Designing a small protein to bind a LytTR family regulator

How does a small protein take hold of a surface that is partly charged, partly greasy and partly bare backbone? That is the problem posed by this site on a LytTR family transcriptional regulator from Bacillota. A strand rich in arginine lies near a phenylalanine and the pair of leucines that end the chain. Polar groups buried here need partners to replace the water they lose, while nonpolar ones need a close fit. All the structures and outcomes that follow are computed, and none is measured.

The target: MIKVKNKLNETVMISADNILFIEKQKKISLVYTSNRIGKTYKTLYELEAKLGDNFLRVHNSFIVNLDKIRRIREVSRRSYEINFDGYDKAALMSRYKFEEHKHRFPLL

The starting binder, 73 residues long: QLNIFEKAIEELLTGKSGQRIEFEIPKKIGEPVTETYTLESGSTLTITRVLNEDGSVTITYDVNGKTETKTVN

Structure prediction before any mutation:
């Protein structure tokens, strides 16, 4: 469970199993699920420490849930786009993180 | 030591082939999704993925006609 603020600035709990990915935007972290986005002031470093092994830091600005990945596509020599089933927003993965963790991706 | 499939995958992932990589999970059970790459070495790497009824994915690698298969959850 991750404690976040919803769009009404109310404190809610999000189950890790529902998280698709987490994006850092300036000083906040946005926690994406299929039906809502939560915000928190916890850093990606702090969130990594709280999340299970199925979550992976793939970019300075992104943590992804490996169990929710539906597609990985190279978009440049240095970056990959990660898509999640039924969701139109993608996460980004650096080539360095892909090379470091390529054995962790369930479809390689 | 890397076998021929692991070496082919490493060659693809280094980006030296100039080809853009795309990996996609099949959406329908039993319906294969296939991707084919021509490597800088001249080898052809084909990757086929099939979603199984139990939710696992069977992956078949083909390098110049030789195949290897694995299943992941």
């Amino acid at each position: 469970m991750i404690k976040v603020k919803n769009k009404l600035n109310e404190t809610v709990m999000i189950s890790a199993d529902n998280i698709l990915f987490i994006e850092k935007q300036k000083k906040i972290s946005l926690v994406y699920t299929s039906n809502r986005i939560g915000k928190t002031y916890k850093t990606l470093y702090e969130l990594e420490a709280k999340l299970g092994d199925n979550f992976l830091r793939v970019h300075n600005s992104f943590i992804v849930n490996l169990d929710k990945i539906r597609r990985i596509r190279e978009v440049s020599r240095r970056s990959y786009e990660i898509n999640f089933d039924g969701y139109d927003k993608a996460a980004l993965m650096s080539r360095y993180k892909f090379e470091e963790h390529k054995h962790r991706f369930p479809l390689l | 030591q890397l076998n021929i499939f692991e070496k082919a995958i490493e060659e693809l992932l280094t980006g030296k082939s100039g080809q853009r990589i795309e990996f996609e999970i099949p959406k329908k059970i039993g319906e294969p999704v296939t991707e084919t790459y021509t490597l800088e070495s001249g080898s052809t790497l084909t990757i086929t993925r099939v979603l199984n009824e139990d939710g696992s994915v069977t992956i078949t690698y083909d390098v110049n006609g030789k195949t290897e298969t694995k299943t992941v959850n």

At the outset, binder residues I21, F23 and I25 pair their backbone with the target's E74, I72 and R70, and binder E22 forms a salt bridge with target R71. The binder's L13, R49, Y61 and K70 meet the target's last helix and tail. Each trial mutates the best design so far and is judged against it.

1. Will the target be bound less tightly after I21M and R49V? Yes, less tightly, the prediction says. Beforehand, the binder's loop residue I21 makes backbone hydrogen bonds with target E74, and R49, in its third strand, lies against target L107 and bonds to its backbone. The variant cannot be placed reliably on the target. Valine has no side-chain donor to replace arginine's, which may matter, but this trial cannot separate the mutations. Both are dropped.

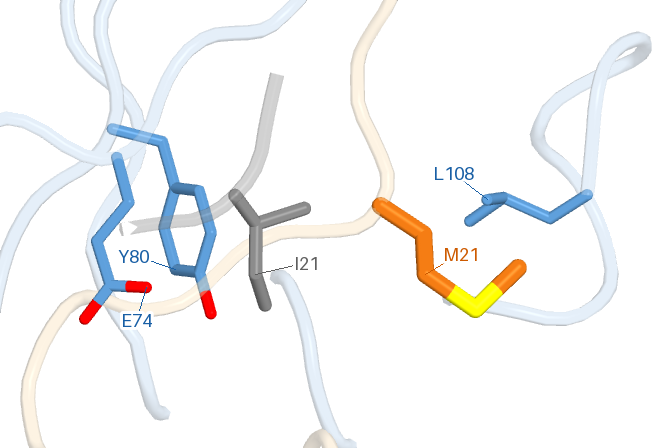
I21M laid onto the earlier design's pose near target E74, Y80 and L108, with the old side chain gray, the new one orange and target residues blue. Only one of the repeated predictions is pictured each time, with dashes for its possible hydrogen bonds; the text follows the consensus of the predictions, so the two can differ.

2. How does the K27R variant stack up against the best design so far on binding? It is predicted to come out ahead. The lysine, in the loop after the binder's first strand, only grazes target D85. Arginine hydrogen-bonds to the backbone of target D67, K68 and I69 and rests against the last two. Its broad guanidinium group probably serves several carbonyls at once more readily than lysine's amine can. Binder R20 and I59 also gain contact with target E74 and L108, respectively. K27R is kept.

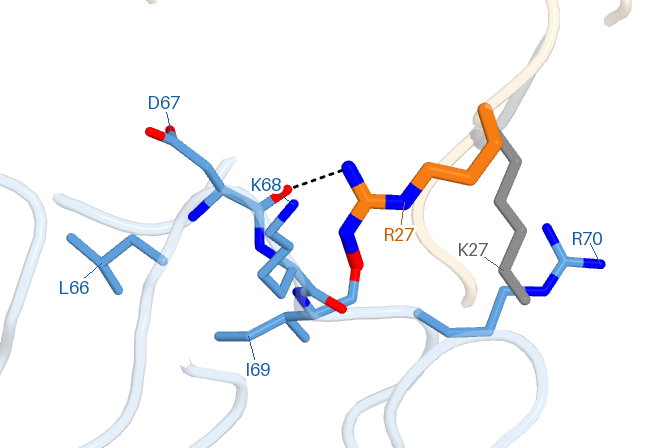
K27R, with the old binder laid onto the new pose, beside target residues L66 to R70.

3. Are I21L and E24M together expected to enhance or reduce affinity? They are expected to enhance it. Binder L21 retains the backbone bonds to target E74. In the first strand, M24 gives up glutamate's salt bridge to target R70 and lies along R70 and R71, whose long stems offer nonpolar surface. Binder F23 gains contact with target I72 and F98, and R27 reaches the backbone of target L66, although binder L13 leaves F98. A better seat for F23 may explain the gain, but neither mutation can claim it alone. Both are kept.

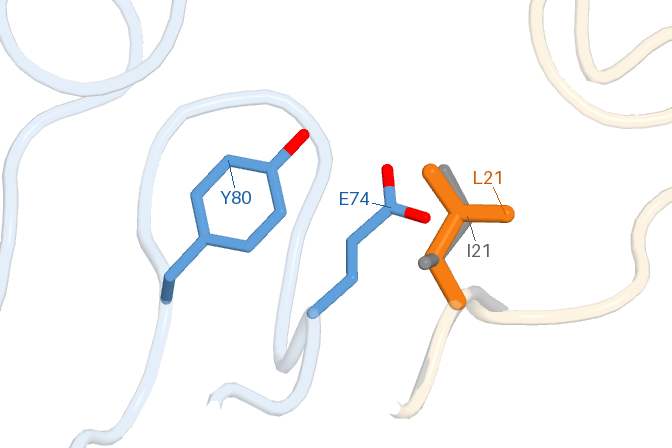
I21L beside target E74 and Y80.

4. How would you describe the impact of R49V alone on binding? Strongly negative, most likely. Binder R49 now bonds to the backbone of target P106 and L107 and leans on L107. With valine there, no dependable complex emerges. A short nonpolar side chain presumably leaves those carbonyls without a partner, which could also account for trial 1. R49 stays.

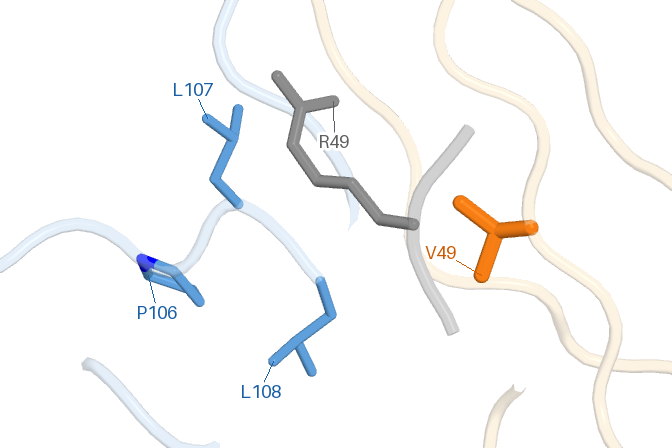
R49V beside target P106, L107 and L108.

5. Is Y61K a gain-of-affinity substitution? Yes, predicted affinity improves. Tyrosine and lysine, in the binder's fourth strand, both rest against target L108, so the contacts do not explain the gain. Since L108 ends the chain, a positive charge near its terminal carboxylate might help, but that is conjecture. Y61K is carried forward.

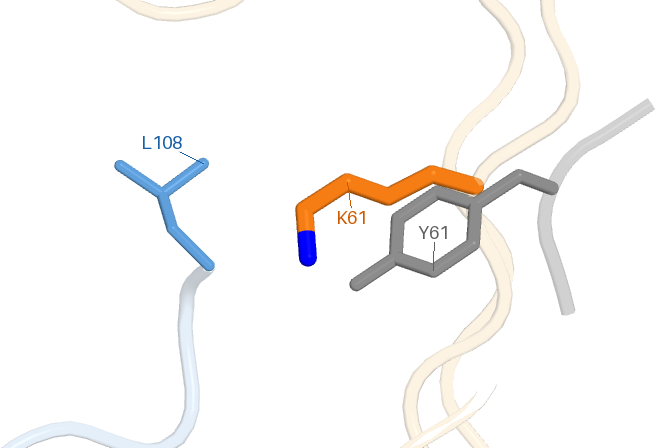
Y61K beside target L108.

6. Does E68Q leave binding unchanged? Yes, essentially unchanged in the model. Neither glutamate nor glutamine makes lasting contact with the target from this position in the binder's fifth strand, so the lost charge seems to matter little. E68 stays.

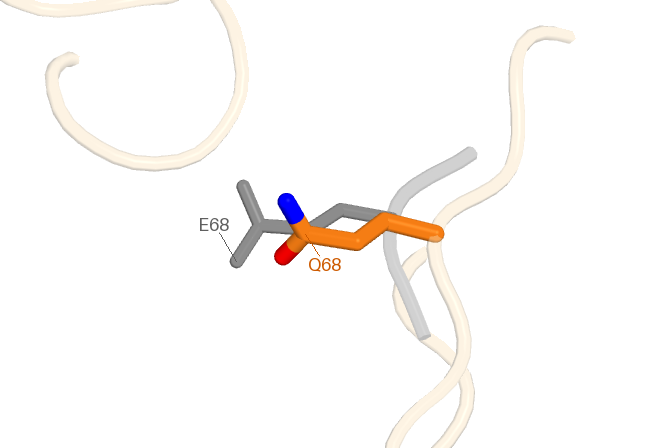
E68Q, with no target residue close enough to be drawn.

7. Will the target be bound less tightly after G15R? No, about equally tightly, by prediction. The glycine, in the loop after the binder's helix, just brushes target R77. Arginine forms a salt bridge with target E74 and a backbone bond to R77, but also brings its charge close to that like-charged residue. Binder S17 gains a bond to R77, I25 shifts from target R70 to L107, and I59 loses target L108. Gains and costs may simply cancel, and the mutation is not kept.

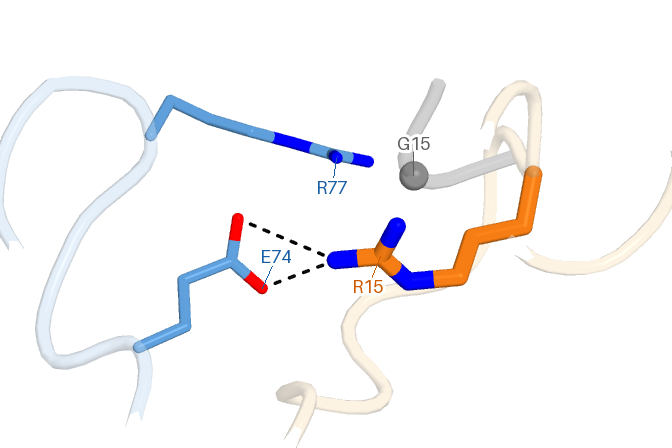
G15R beside target E74 and R77.

8. How does the variant with G15Q and F23I stack up on binding? It is predicted to fall far behind. Binder Q15 finds no regular partner. I23 preserves the backbone pairing with target I72 and still touches L107, but loses phenylalanine's side-chain contact with I72 and F98. Binder L21 also loosens from target E74, and I59 from L108. The missing aromatic ring is the likelier cause, since isoleucine has less reach, though it is not tested alone. Both mutations are dropped.

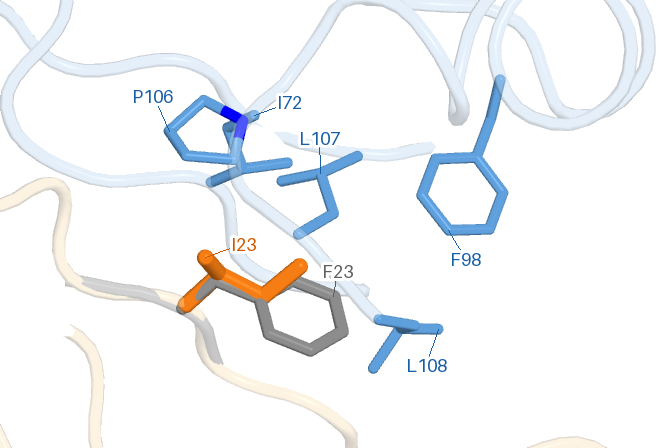
F23I beside target I72, F98, P106, L107 and L108.

9. Is R49D expected to enhance or reduce affinity? It is expected to reduce it sharply. Binder R49's bonds to the backbone of target P106 and L107 give way to a complex too uncertain to describe. Aspartate is polar, but like valine it is short and cannot donate hydrogen bonds to carbonyls, which suggests a shared reason for both results. R49 stays.

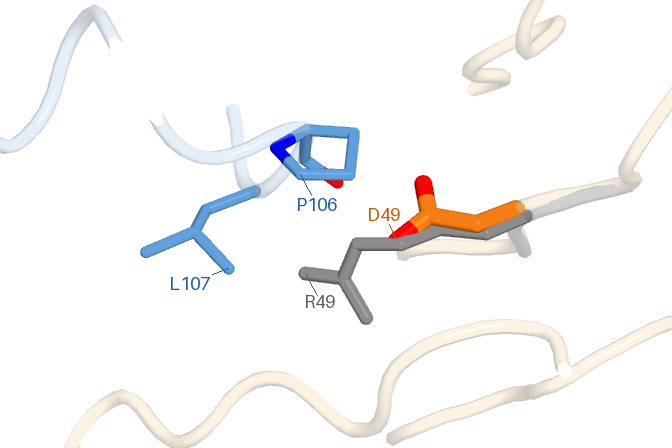
R49D laid onto the earlier design's pose near target P106 and L107.

10. What is the impact of V33Q on binding? Negative, most likely. Valine, in the binder's second strand, hardly reaches target R70, whereas glutamine hydrogen-bonds to it. The contacts therefore do not explain the loss. Perhaps an exposed bond earns too little to pay for removing a good strand-forming residue. V33 stays.

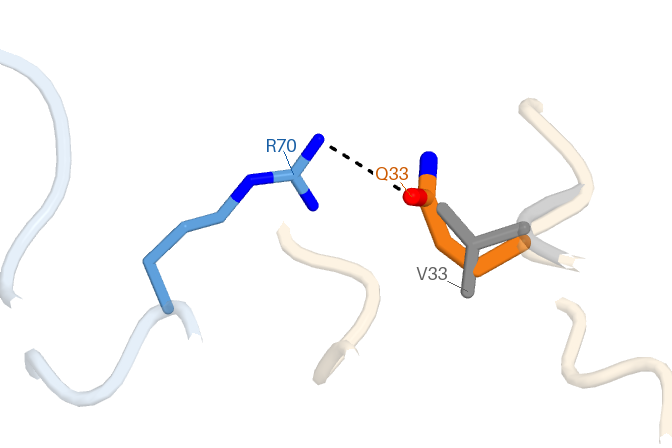
V33Q beside target R70.

11. Do G15E and P26W together bring a gain of affinity? No, they greatly reduce predicted affinity. The binder's G15 and P26, both in loops, lie at the fringes of target R77 and R70, respectively, and the variant has no trustworthy placement. Swapping rigid proline for bulky tryptophan could disturb neighbouring I25 and R27, but the glutamate may contribute too. Neither is kept.

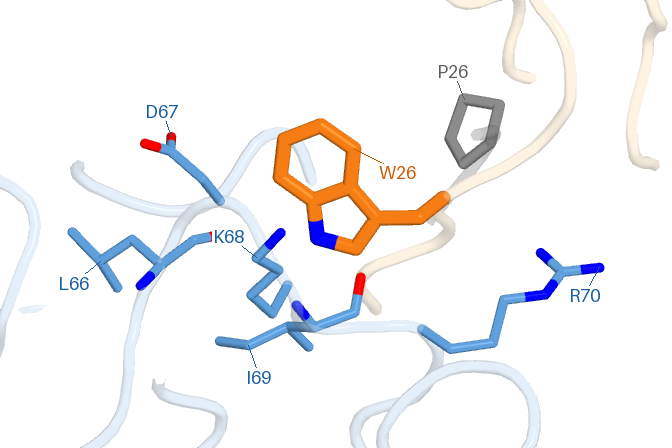
P26W laid onto the earlier design's pose near target residues L66 to R70.

12. Does R20H leave binding unchanged? No, predicted binding goes down. The binder's loop arginine lies along target E74 and bonds to the backbone of V75, while histidine only skims E74. Next door, binder L21 loses its backbone bonds to E74, and L13 loses target L108. The shorter side chain apparently cannot secure this end of the paired strands. R20 stays.

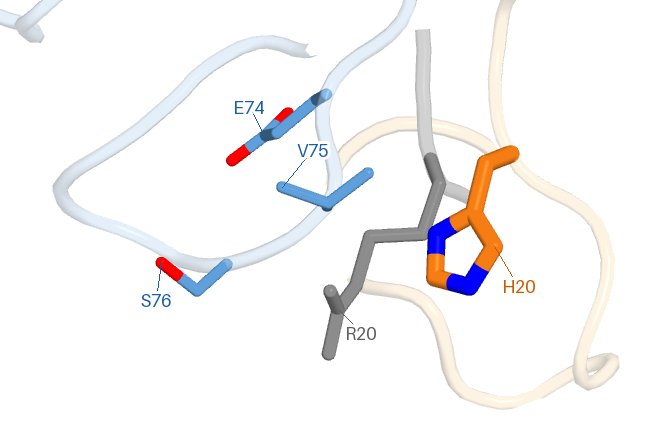
R20H beside target E74, V75 and S76.

13. Will the target be bound less tightly after I47V? Yes, much less tightly, according to the model. Isoleucine, in the binder's third strand, lightly touches target L107 and L108, and valine reaches only L107. Binder F23 loses target F98, while L21 shifts its side-chain contact from target E74 to F98. The direct change is small for such a loss, so I47 may work by supporting the surrounding nonpolar cluster. It stays.

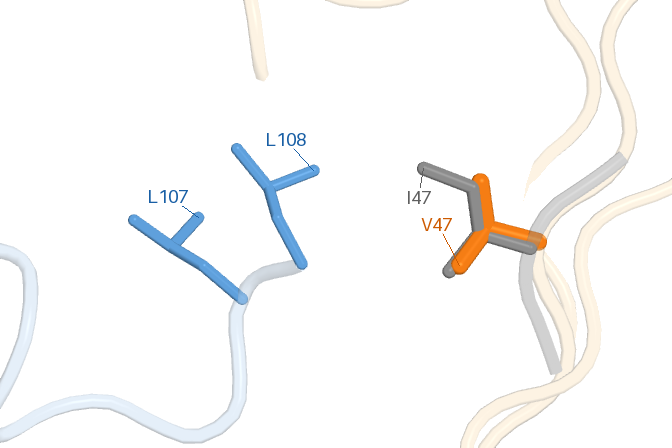
I47V beside target L107 and L108.

14. How does the variant with Q19R and T34S compare on binding? It comes out ahead in the prediction. The binder's loop residue Q19 has only a glancing contact with target E74, and R19 has no consistent one. Position 34, in the second strand, stays clear of the target either way. These contacts neither explain the gain nor show which mutation provides it. Both are carried forward.

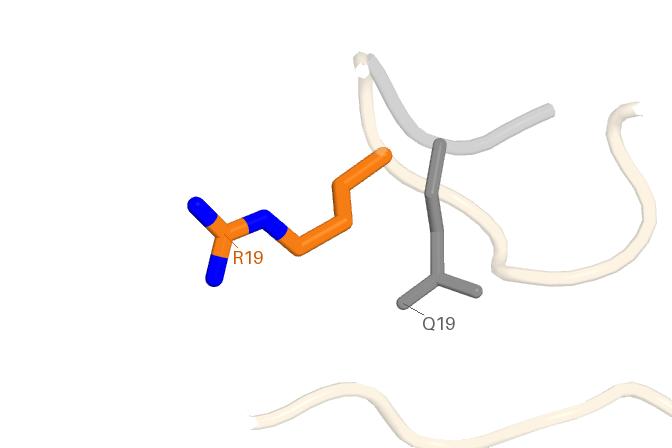
Q19R, with no target residue close enough to be drawn.

15. Is G15R, on this new background, expected to enhance or reduce affinity? It is expected to do neither. Here neither glycine nor arginine engages the target steadily from the binder's loop, so the salt bridge of trial 7 looks like an optional contact. G15 stays.

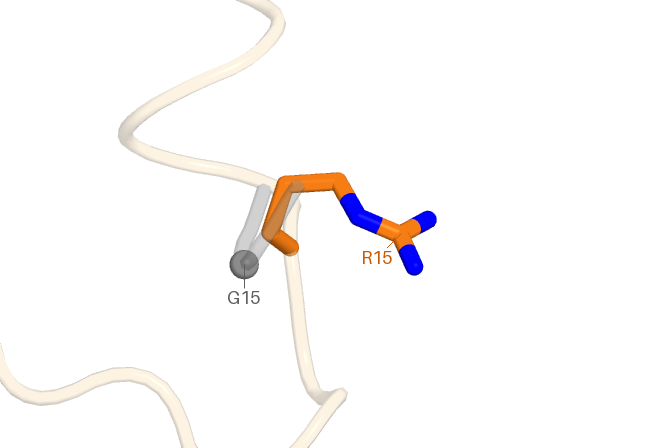
G15R, with no target residue close enough to be drawn.

16. How would you describe the impact of G15R with M24E on binding? Negligible, most likely. Binder R15, unlike the glycine, meets target E74 in a salt bridge, but it also approaches the positive charge of target R95. Binder E24 trades methionine's contact with target R71 for the original salt bridge to R70. With G15R neutral alone, position 24 appears to accept either side chain. Neither mutation is kept.

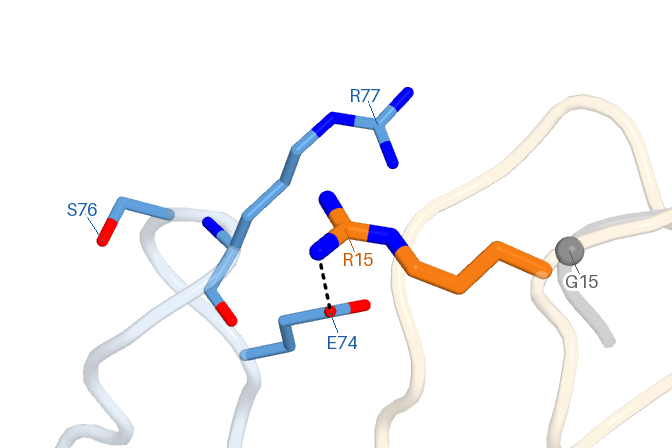
G15R beside target E74, S76 and R77.

The best design overall comes from trial 14 and carries Q19R, I21L, E24M, K27R, T34S and Y61K. Its modelled interface is confident, and it is predicted to bind far better than the start.

Its sequence: QLNIFEKAIEELLTGKSGRRLEFMIPRKIGEPVSETYTLESGSTLTITRVLNEDGSVTITKDVNGKTETKTVN

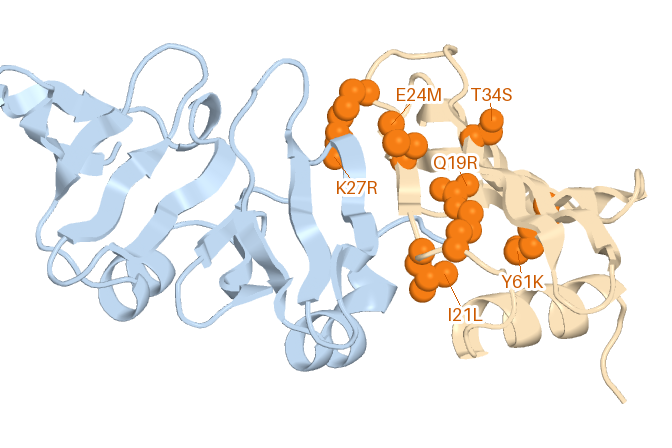
The final complex, with the target pale blue, the binder pale orange and the side chains that differ from the start as orange spheres.

What, then, does this target want? The predictions favor a binder strand that pairs through positions 21, 23 and 25 with target E74, I72 and R70. They favor arginines that reach exposed target backbone: binder R20 to V75, R27 to L66, D67 and I69, and R49 to P106 and L107. They also favor a nonpolar seat, with the ring of binder F23 against target I72, F98 and L107, and I47 in support. Binder I9, L13, V57, I59 and V72 surround the target's tail, along with K70 and a lysine in preference to tyrosine at 61.

The predictions argue against short side chains at binder positions 20 and 49, against trimming I47 and, less certainly, against replacing F23 or P26. Extra polar contacts at the rim bring no predicted gain at position 15 and accompany a loss at 33, so a new hydrogen bond or salt bridge is not enough reason to keep a mutation.